User: The target is a DUF4249 family protein from the Bacteroidota/Chlorobiota group.

Target sequence: MFSHFGLRRRVRWTFTVPLFLTAVLYLQGCDGGLAPPELKPFGSISGIITYSGSWPPADSLDDLRFIAMRFIPADTADFLQLNKMEISSSLDLFVDTDSFLIENVIPGGFFYSGVAQKFSIDLLAWRPVGLVEENGGIFEVEPASRTVVSIHVDFDHLPPFPPESQ

Starting minibinder: SKLKRMNKKKLGKMLMDHYDTMKKNAQEFYLKIQKAKKESGEALAKALKEKEETEAEQNKIVEEMVKITEALNQ

Computed backbone of the complex, before any changes:
């Protein structure tokens, strides 16, 4: 048992080891497990809500949600432009504070955002009750990033609707 | 009536379920469009057309829900 195993092993070992080692390092450097930011295309929105004032009666609290709009609404029918908004899960009722997280948000700007109350069972019975405080309620969601917002809902001083400056 | 109230409640749930579907579709098209931007203009045009067609269909469903709620309010 000579030459055949020794020569082929040495030649193949010297060629294949450097080449495989380089290729393995190259592949691990491009490994999706270390995901560049462009491989995480979605962002997220999280927020903290504080409440004050007199809560509406329970029979006018059909639902309560955080809503972020990629446009400025002109009337209540604009709450049905669902493809242009992000909507949280139902928020807790009759609490002093609450929080939410919206995951997998397509990056882009939001121009009207806050807590909305469904004040009856009617499909169109939505009204804003508090707006995002930061930067006049305008924010941008970036890829692989969490945007944090703050909303204070004062049930004694509801925001005007539609927005004044259209 | 109690039947009209039950139907309005069901309609509200159907709208929120539809929102979940719309969000999933928008996410899928966003990824498809990002990939197509890297590949070719032909792939991008196709992806944009499919997105527009899907959005039109989704909006038609919302319009039908509005018509139903208007009928229930009479």
């Amino acid at each position: 048992m000579f030459s055949h195993f020794g020569l082929r092993r040495r030649v193949r070992w010297t060629f294949t080891v450097p080449l495989f080692l380089t290729a393995v390092l190259y592949l691990q450097g491009c490994d999706g497990g270390l995901a560049p930011p462009e491989l995480k295309p979605f962002g997220s929105i999280s927020g903290i809500i504080t409440y004050s004032g007199s809560w509406p009666p329970a029979d006018s609290l059909d639902d309560l949600r955080f809503i972020a709009m990629r446009f400025i609404p002109a009337d209540t029918a604009d709450f049905l432009q669902l493809n242009k908004m992000e909507i949280s899960s139902s928020l807790d009722l009759f609490v002093d504070t609450d929080s939410f997280l919206i995951e997998n948000v397509i990056p882009g700007g939001f121009f009207y955002s806050g807590v909305a109350q469904k004040f009856s069972i009617d499909l169109l019975a939505w009204r804003p009750v508090g707006l995002v405080e930061e930067n006049g309620g305008i924010f941008e969601v970036e890829p692989a990033s969490r945007t944090v917002v703050s909303i204070h809902v004062d049930f004694d001083h509801l925001p005007p609707f539609p927005p004044e400056s259209q | 009536s109690k039947l009209k109230r039950m139907n309005k409640k069901k309609l509200g749930k159907m709208l929120m379920d539809h929102y979940d579907t719309m969000k999933k579709n928008a996410q899928e098209f966003y990824l498809k469009i990002q990939k197509a931007k890297k590949e070719s203009g032909e792939a991008l045009a196709k992806a944009l057309k499919e997105k527009e067609e899907t959005e039109a269909e989704q909006n038609k469903i919302v319009e039908e829900m509005v018509k139903i709620t208007e009928a229930l309010n009479q």

Expert: All structures and binding outcomes here are computed predictions, not measurements.

User: What does L11I+Y19V do to the binder?

Expert: It is expected to hurt. On the first helix, Y19 hydrogen-bonds to the target's E86 and the backbone of M85 and I87. Valine keeps only nonpolar contact with L82 and I87, while I11 mostly withdraws from the target's L123. Either loss could matter.

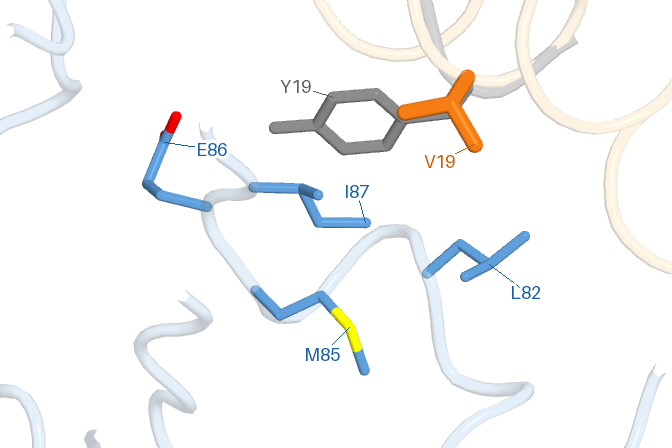
Y19V beside the target's L82, M85, E86 and I87, with the old side chain gray, the new one orange and target residues blue. These views use one predicted model apiece and draw its polar contacts as dashes; the text counts only contacts that most of the models share.

User: What about R5K+Q27L+M65L?

Expert: Predicted binding stays about level. L27 trades a hydrogen bond to the target's N104 backbone for contact with N104 and I106, keeping F42. K5 still meets I121, and L65 only grazes L123. The binder shifts, and its L11 leaves L123, so gains and losses may cancel.

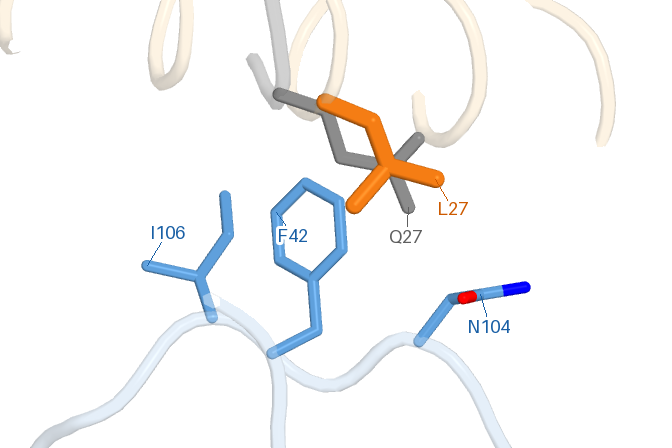
Q27L with the target's F42, N104 and I106.

User: And K8V+A26T?

Expert: Little change is expected. Valine rests against the target's I121 as lysine does, and T26 reaches I106 better than alanine. Again the binder moves and its L11 loses L123.

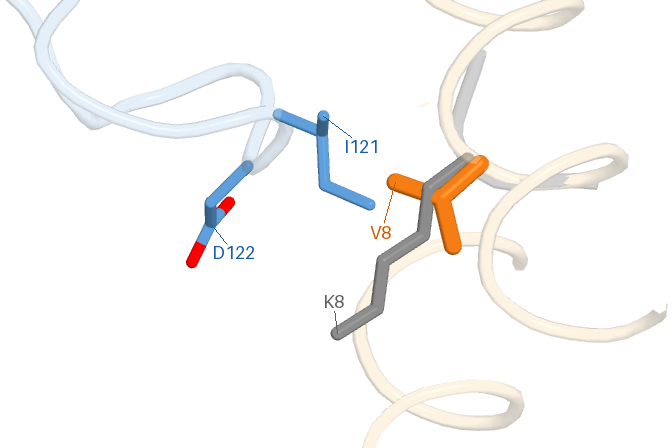
K8V near the target's I121 and D122.

User: How does Y30Q fare?

Expert: This replacement is expected to hurt. The tyrosine ring lies against the target's F42, I106 and P107. Glutamine gains a hydrogen bond to the P41 backbone but loses P107, and the binder repositions. This nonpolar patch probably prefers a hydrophobic partner.

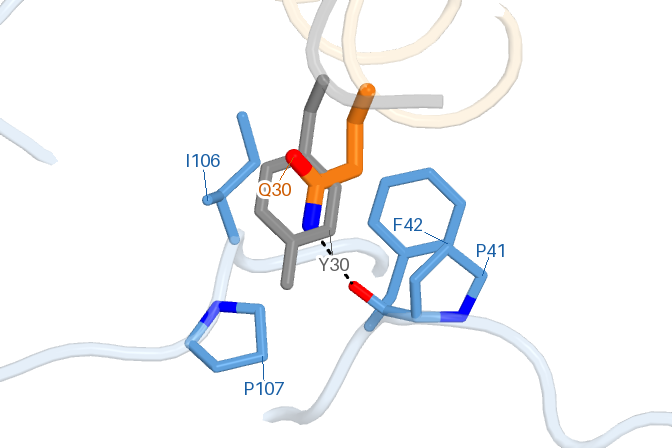
Y30Q among the target's P41, F42, I106 and P107.

User: What happens with T69E?

Expert: It is expected to help, and becomes the parent sequence. On the second helix, threonine simply touches the target's L123. The longer glutamate also reaches D122 and hydrogen-bonds to the L123 backbone, which may outweigh the repulsion from D122's negative charge.

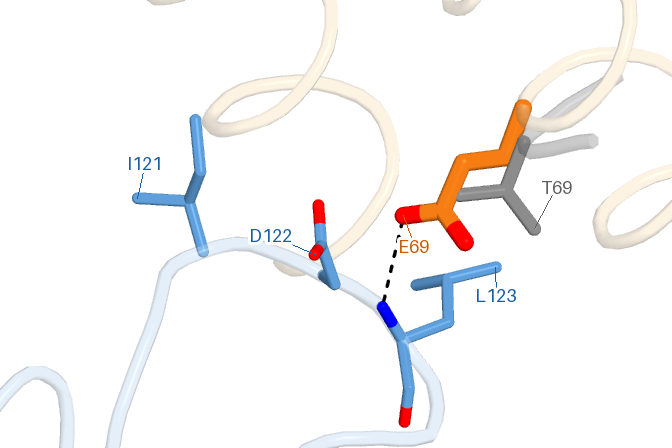
T69E beside the target's I121, D122 and L123.

User: What does K8R+L15Y+K23Q do?

Expert: The mutant is expected to hurt binding. R8 preserves the salt bridge that K8 now makes with the target's D122, and Y15 adds contacts with F79 and W126. However, Q23 swaps a salt bridge with E86 for a hydrogen bond and loses the E103 backbone. The lost charge or the bulkier ring could be responsible.

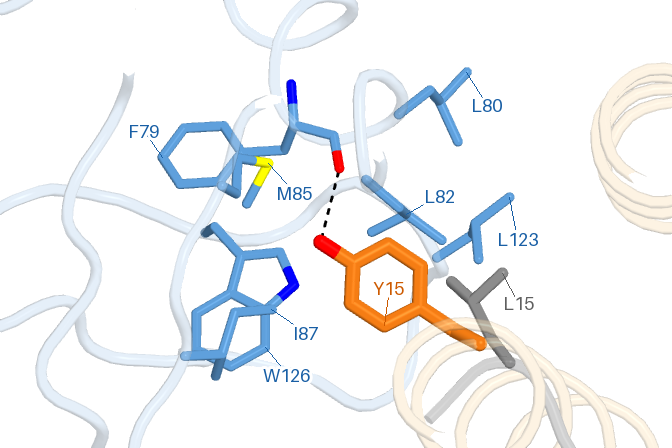
L15Y with the target's F79, L82, L123 and W126.

User: And L11V+Y19F+K23V?

Expert: These are expected to hurt. V11 still touches the target's L123, but F19 lacks the hydroxyl and loses tyrosine's hydrogen bonds, while V23 makes no lasting contact. The binder shifts, plausibly because both of its links to the target's E86 are gone.

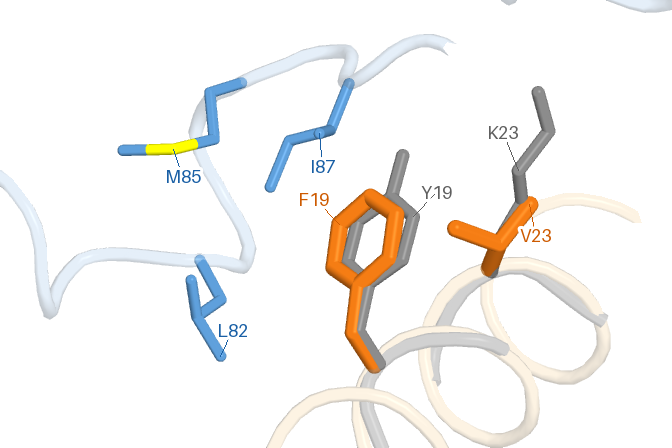
Y19F+K23V near the target's L82, M85 and I87, with the old binder overlaid on the new pose.

User: What about M22Q?

Expert: It is expected to hurt badly. Methionine, midway along the first helix, nestles against the target's L82 and N83. Glutamine gives that up for a hydrogen bond to the N83 backbone. The two are similar in length, so the polar tip is the likely problem.

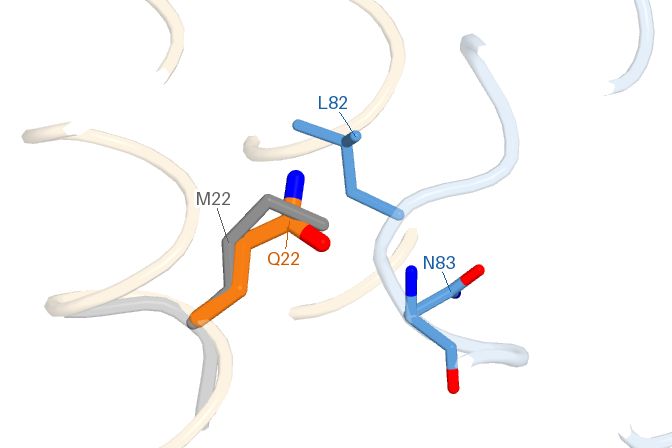
M22Q beside the target's L82 and N83.

User: How does T21V+A26D+E63A do?

Expert: The combination is expected to help, and is the new parent sequence. Contacts don't explain why: positions 21 and 63 stay clear of the target, D26 only brushes its N83 and I106, and the binder's Y19 even loses its bond to the M85 backbone.

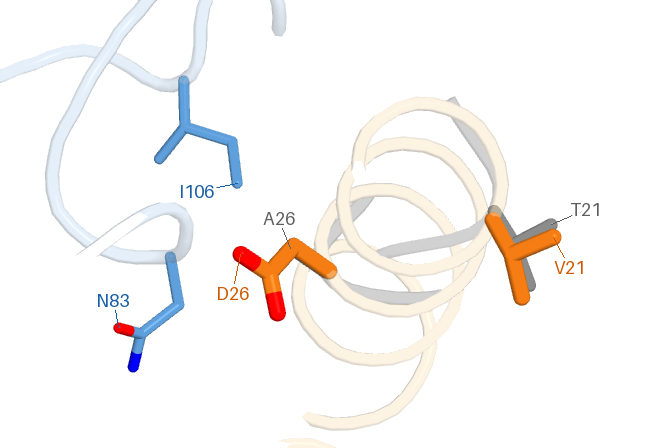
A26D+T21V, with the target's N83 and I106.

User: What comes of L11F+G12F+M16E?

Expert: This mutant is expected to hurt considerably. F11 stays on the target's L123, and F12 reaches K118, L123 and W126. E16 forms a salt bridge with R65 but gives up methionine's nonpolar contact with R65 and I87. That loss, or crowding by the rings, may outweigh the additions.

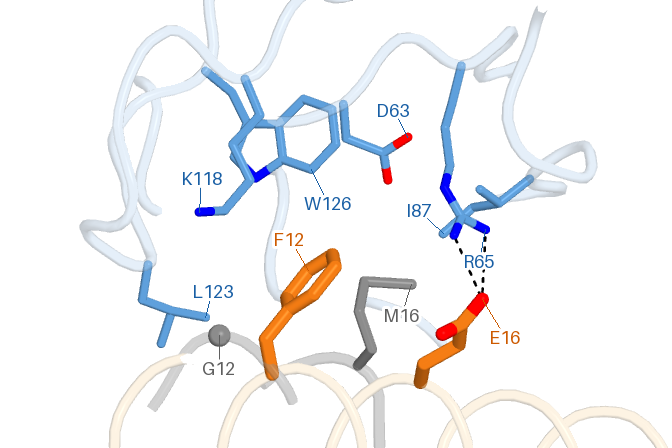
G12F+M16E with the target's R65, I87, K118, L123 and W126.

User: And Q27F+Y30I+E69M?

Expert: No real difference is predicted. F27 keeps the target's F42 but loses the N104 hydrogen bond, and I30 covers P41, F42 and I106, suggesting that an aliphatic side chain can serve there. M69 sheds both the repulsion from D122 and the bond to L123, possibly an even trade.

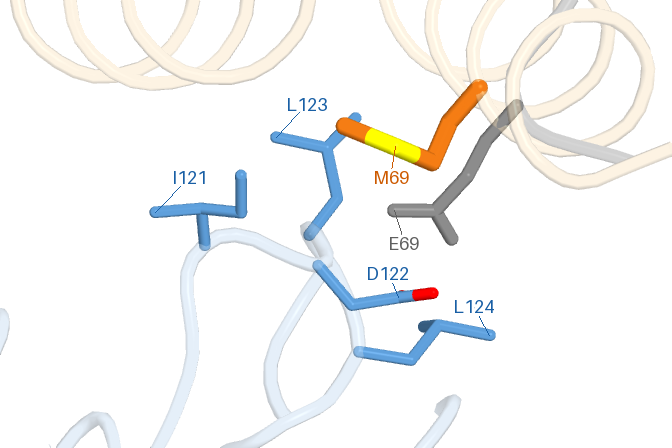
E69M near the target's D122 and L123.

User: What does M22Q+Q27L do?

Expert: Together they are expected to hurt severely. L27 spreads across the target's F42, N104 and I106, but Q22 retains only L82 of methionine's two partners. Given its earlier result, M22Q is the likelier cause.

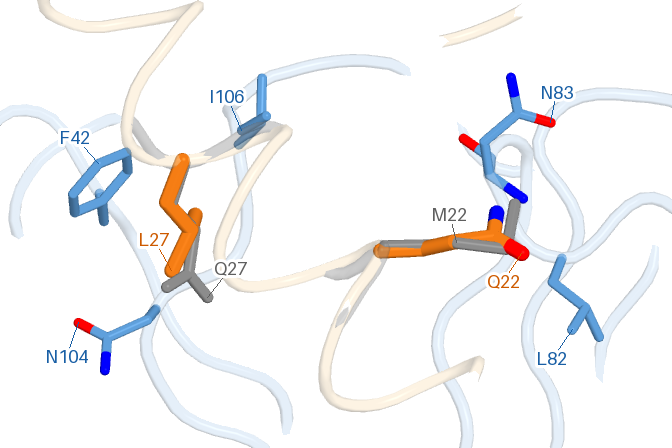
Q27L+M22Q with the target's F42, L82, N83, N104 and I106.

User: And M22Q alone, in the current parent sequence?

Expert: Once more it is expected to hurt a great deal. Glutamine hardly reaches the target's L82 and N83, and the binder's Y19 regaining contact with E86 does not compensate. This supports a need for methionine's close nonpolar fit.

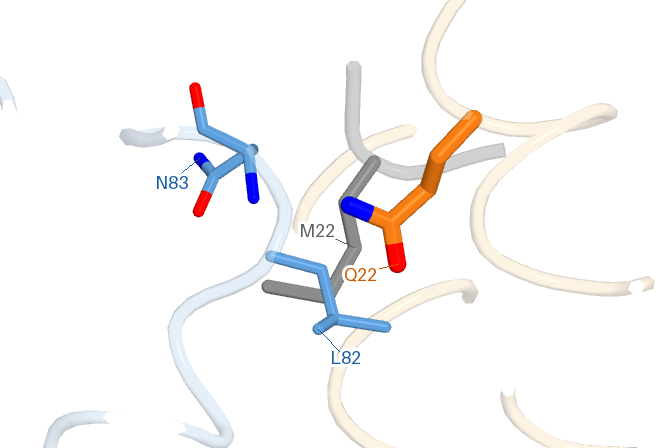
M22Q next to the target's L82 and N83.

User: What about K8V+M22L+D26E?

Expert: That is expected to hurt sharply. V8 loses the salt bridge to the target's D122, E26 settles against N83, and the binder's K23 loses its bond to E103. L22 still meets L82 and N83, though its branched shape may fit less well. No single replacement can be blamed.

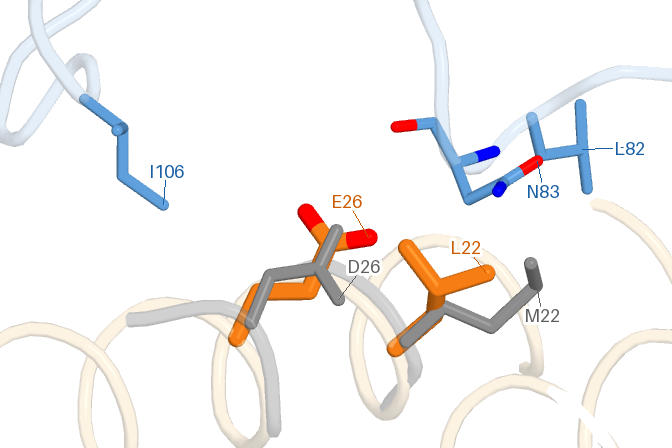
M22L+D26E beside the target's L82, N83 and I106.

User: How does Q27L+E70K fare?

Expert: The pair is expected to help, and is carried forward as the parent sequence. L27 replaces glutamine's backbone hydrogen bond with broader contact across the target's F42, N104 and I106. The binder's K23 picks up the N104 backbone, and Y19 bonds to M85 and E86 again. K70 has no stable contact, though its charge might suit the acidic target, so the credit stays undivided.

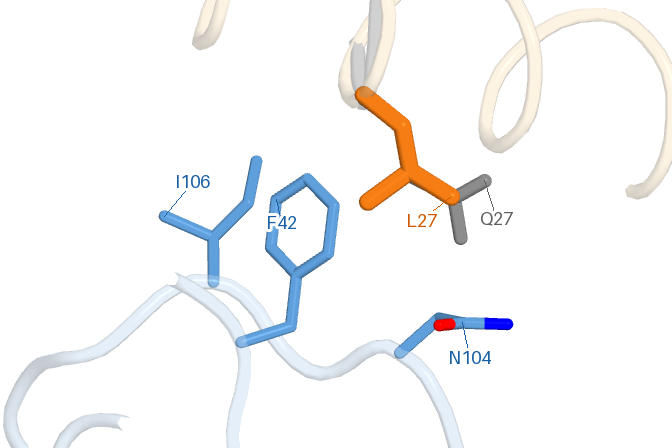
Q27L against the target's F42, N104 and I106.

User: And N7L+L27Q+K38E?

Expert: The prediction is essentially unchanged. Q27 recovers its bond to the target's N104 as K23 loses its own, and L7 stays off the interface. Reversing the charge at binder position 38 breaks a salt bridge with the target's E38. Neither that bridge nor L27 seems essential.

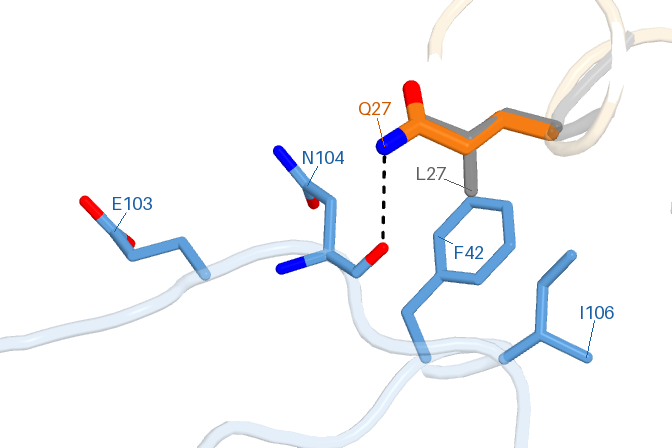
L27Q with the target's F42, E103, N104 and I106.

User: What does Y30R+E55M do?

Expert: It is expected to hurt greatly. R30 still touches the target's F42 and I106, but loses P107 and brings charge to a nonpolar patch. Position 55 only skims N83 before and after, making Y30R the likelier cause.

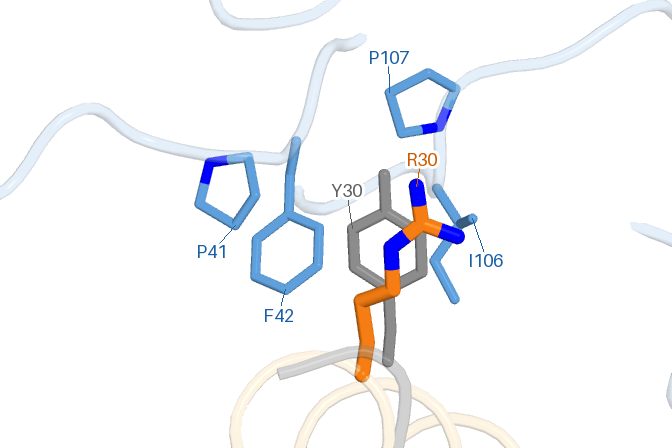
Y30R among the target's P41, F42, I106 and P107.

User: What about R5Q?

Expert: It is expected to make little difference. Glutamine loosens arginine's contact with the target's I121, so this contact near the start of the helix appears dispensable.

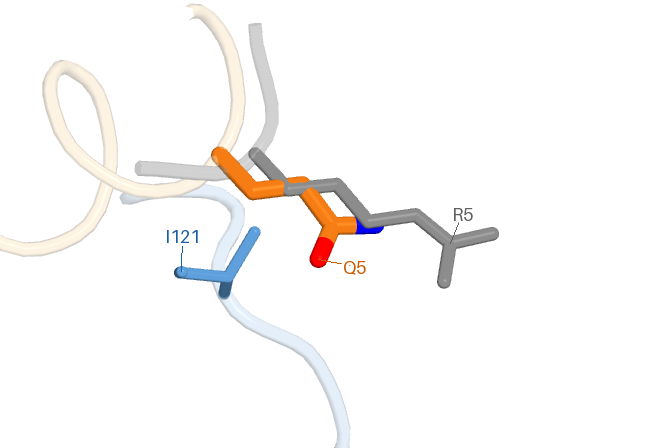
R5Q beside the target's I121.

User: And D26A+E69Q?

Expert: These replacements are expected to hurt substantially. Q69 keeps the contacts with the target's D122 and L123, including the backbone bond, without the repulsion. A26 loses only a faint touch on N83. The contacts don't account for so large a drop.

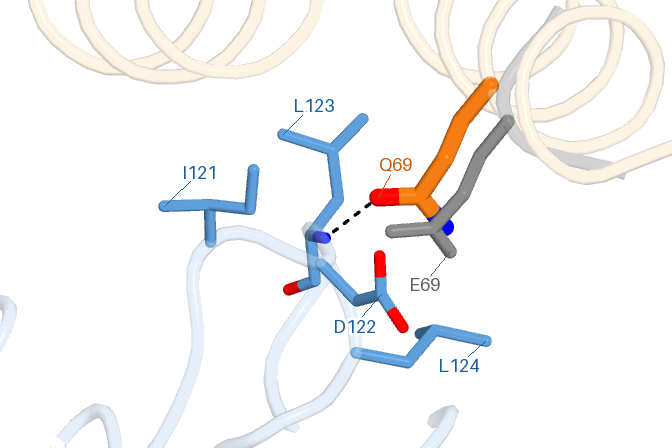
E69Q near the target's D122 and L123.

User: Which design is best overall?

Expert: The one carrying T21V+A26D+Q27L+E63A+T69E+E70K. It is predicted to bind far better than the start, with a confidently modelled interface.

Final sequence: SKLKRMNKKKLGKMLMDHYDVMKKNDLEFYLKIQKAKKESGEALAKALKEKEETEAEQNKIVAEMVKIEKALNQ

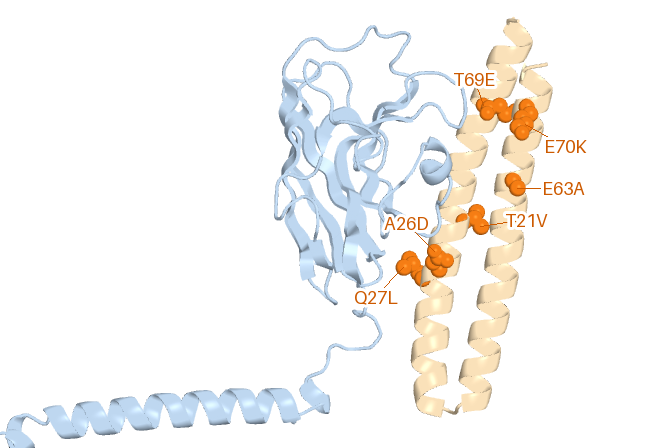
The final complex, with the target pale blue, the binder pale orange and side chains that differ from the start as orange spheres.

User: What does this target want from a binder?

Expert: The predictions favor one helix carrying most of the interface. Methionine at binder position 22, against the target's L82 and N83, has the clearest support. Position 30 suits a hydrophobic residue such as tyrosine against F42, I106 and P107, with leucine or glutamine at 27. Mutants with several replacements suggest keeping Y19 and K23 for their polar bonds around the target's E86, and L11, L15 and M16 for nonpolar contact with L123, L82 and I87. On the second helix, glutamate at 69 beats threonine, probably by reaching the L123 backbone. D26 is worth retaining, though its role is unexplained.

The predictions disfavor glutamine at 22, glutamine or arginine at 30, and probably removing Y19's hydroxyl or K23's charge. Extra rings around positions 11 to 15 add contacts, but appear only in mutants predicted to bind less well.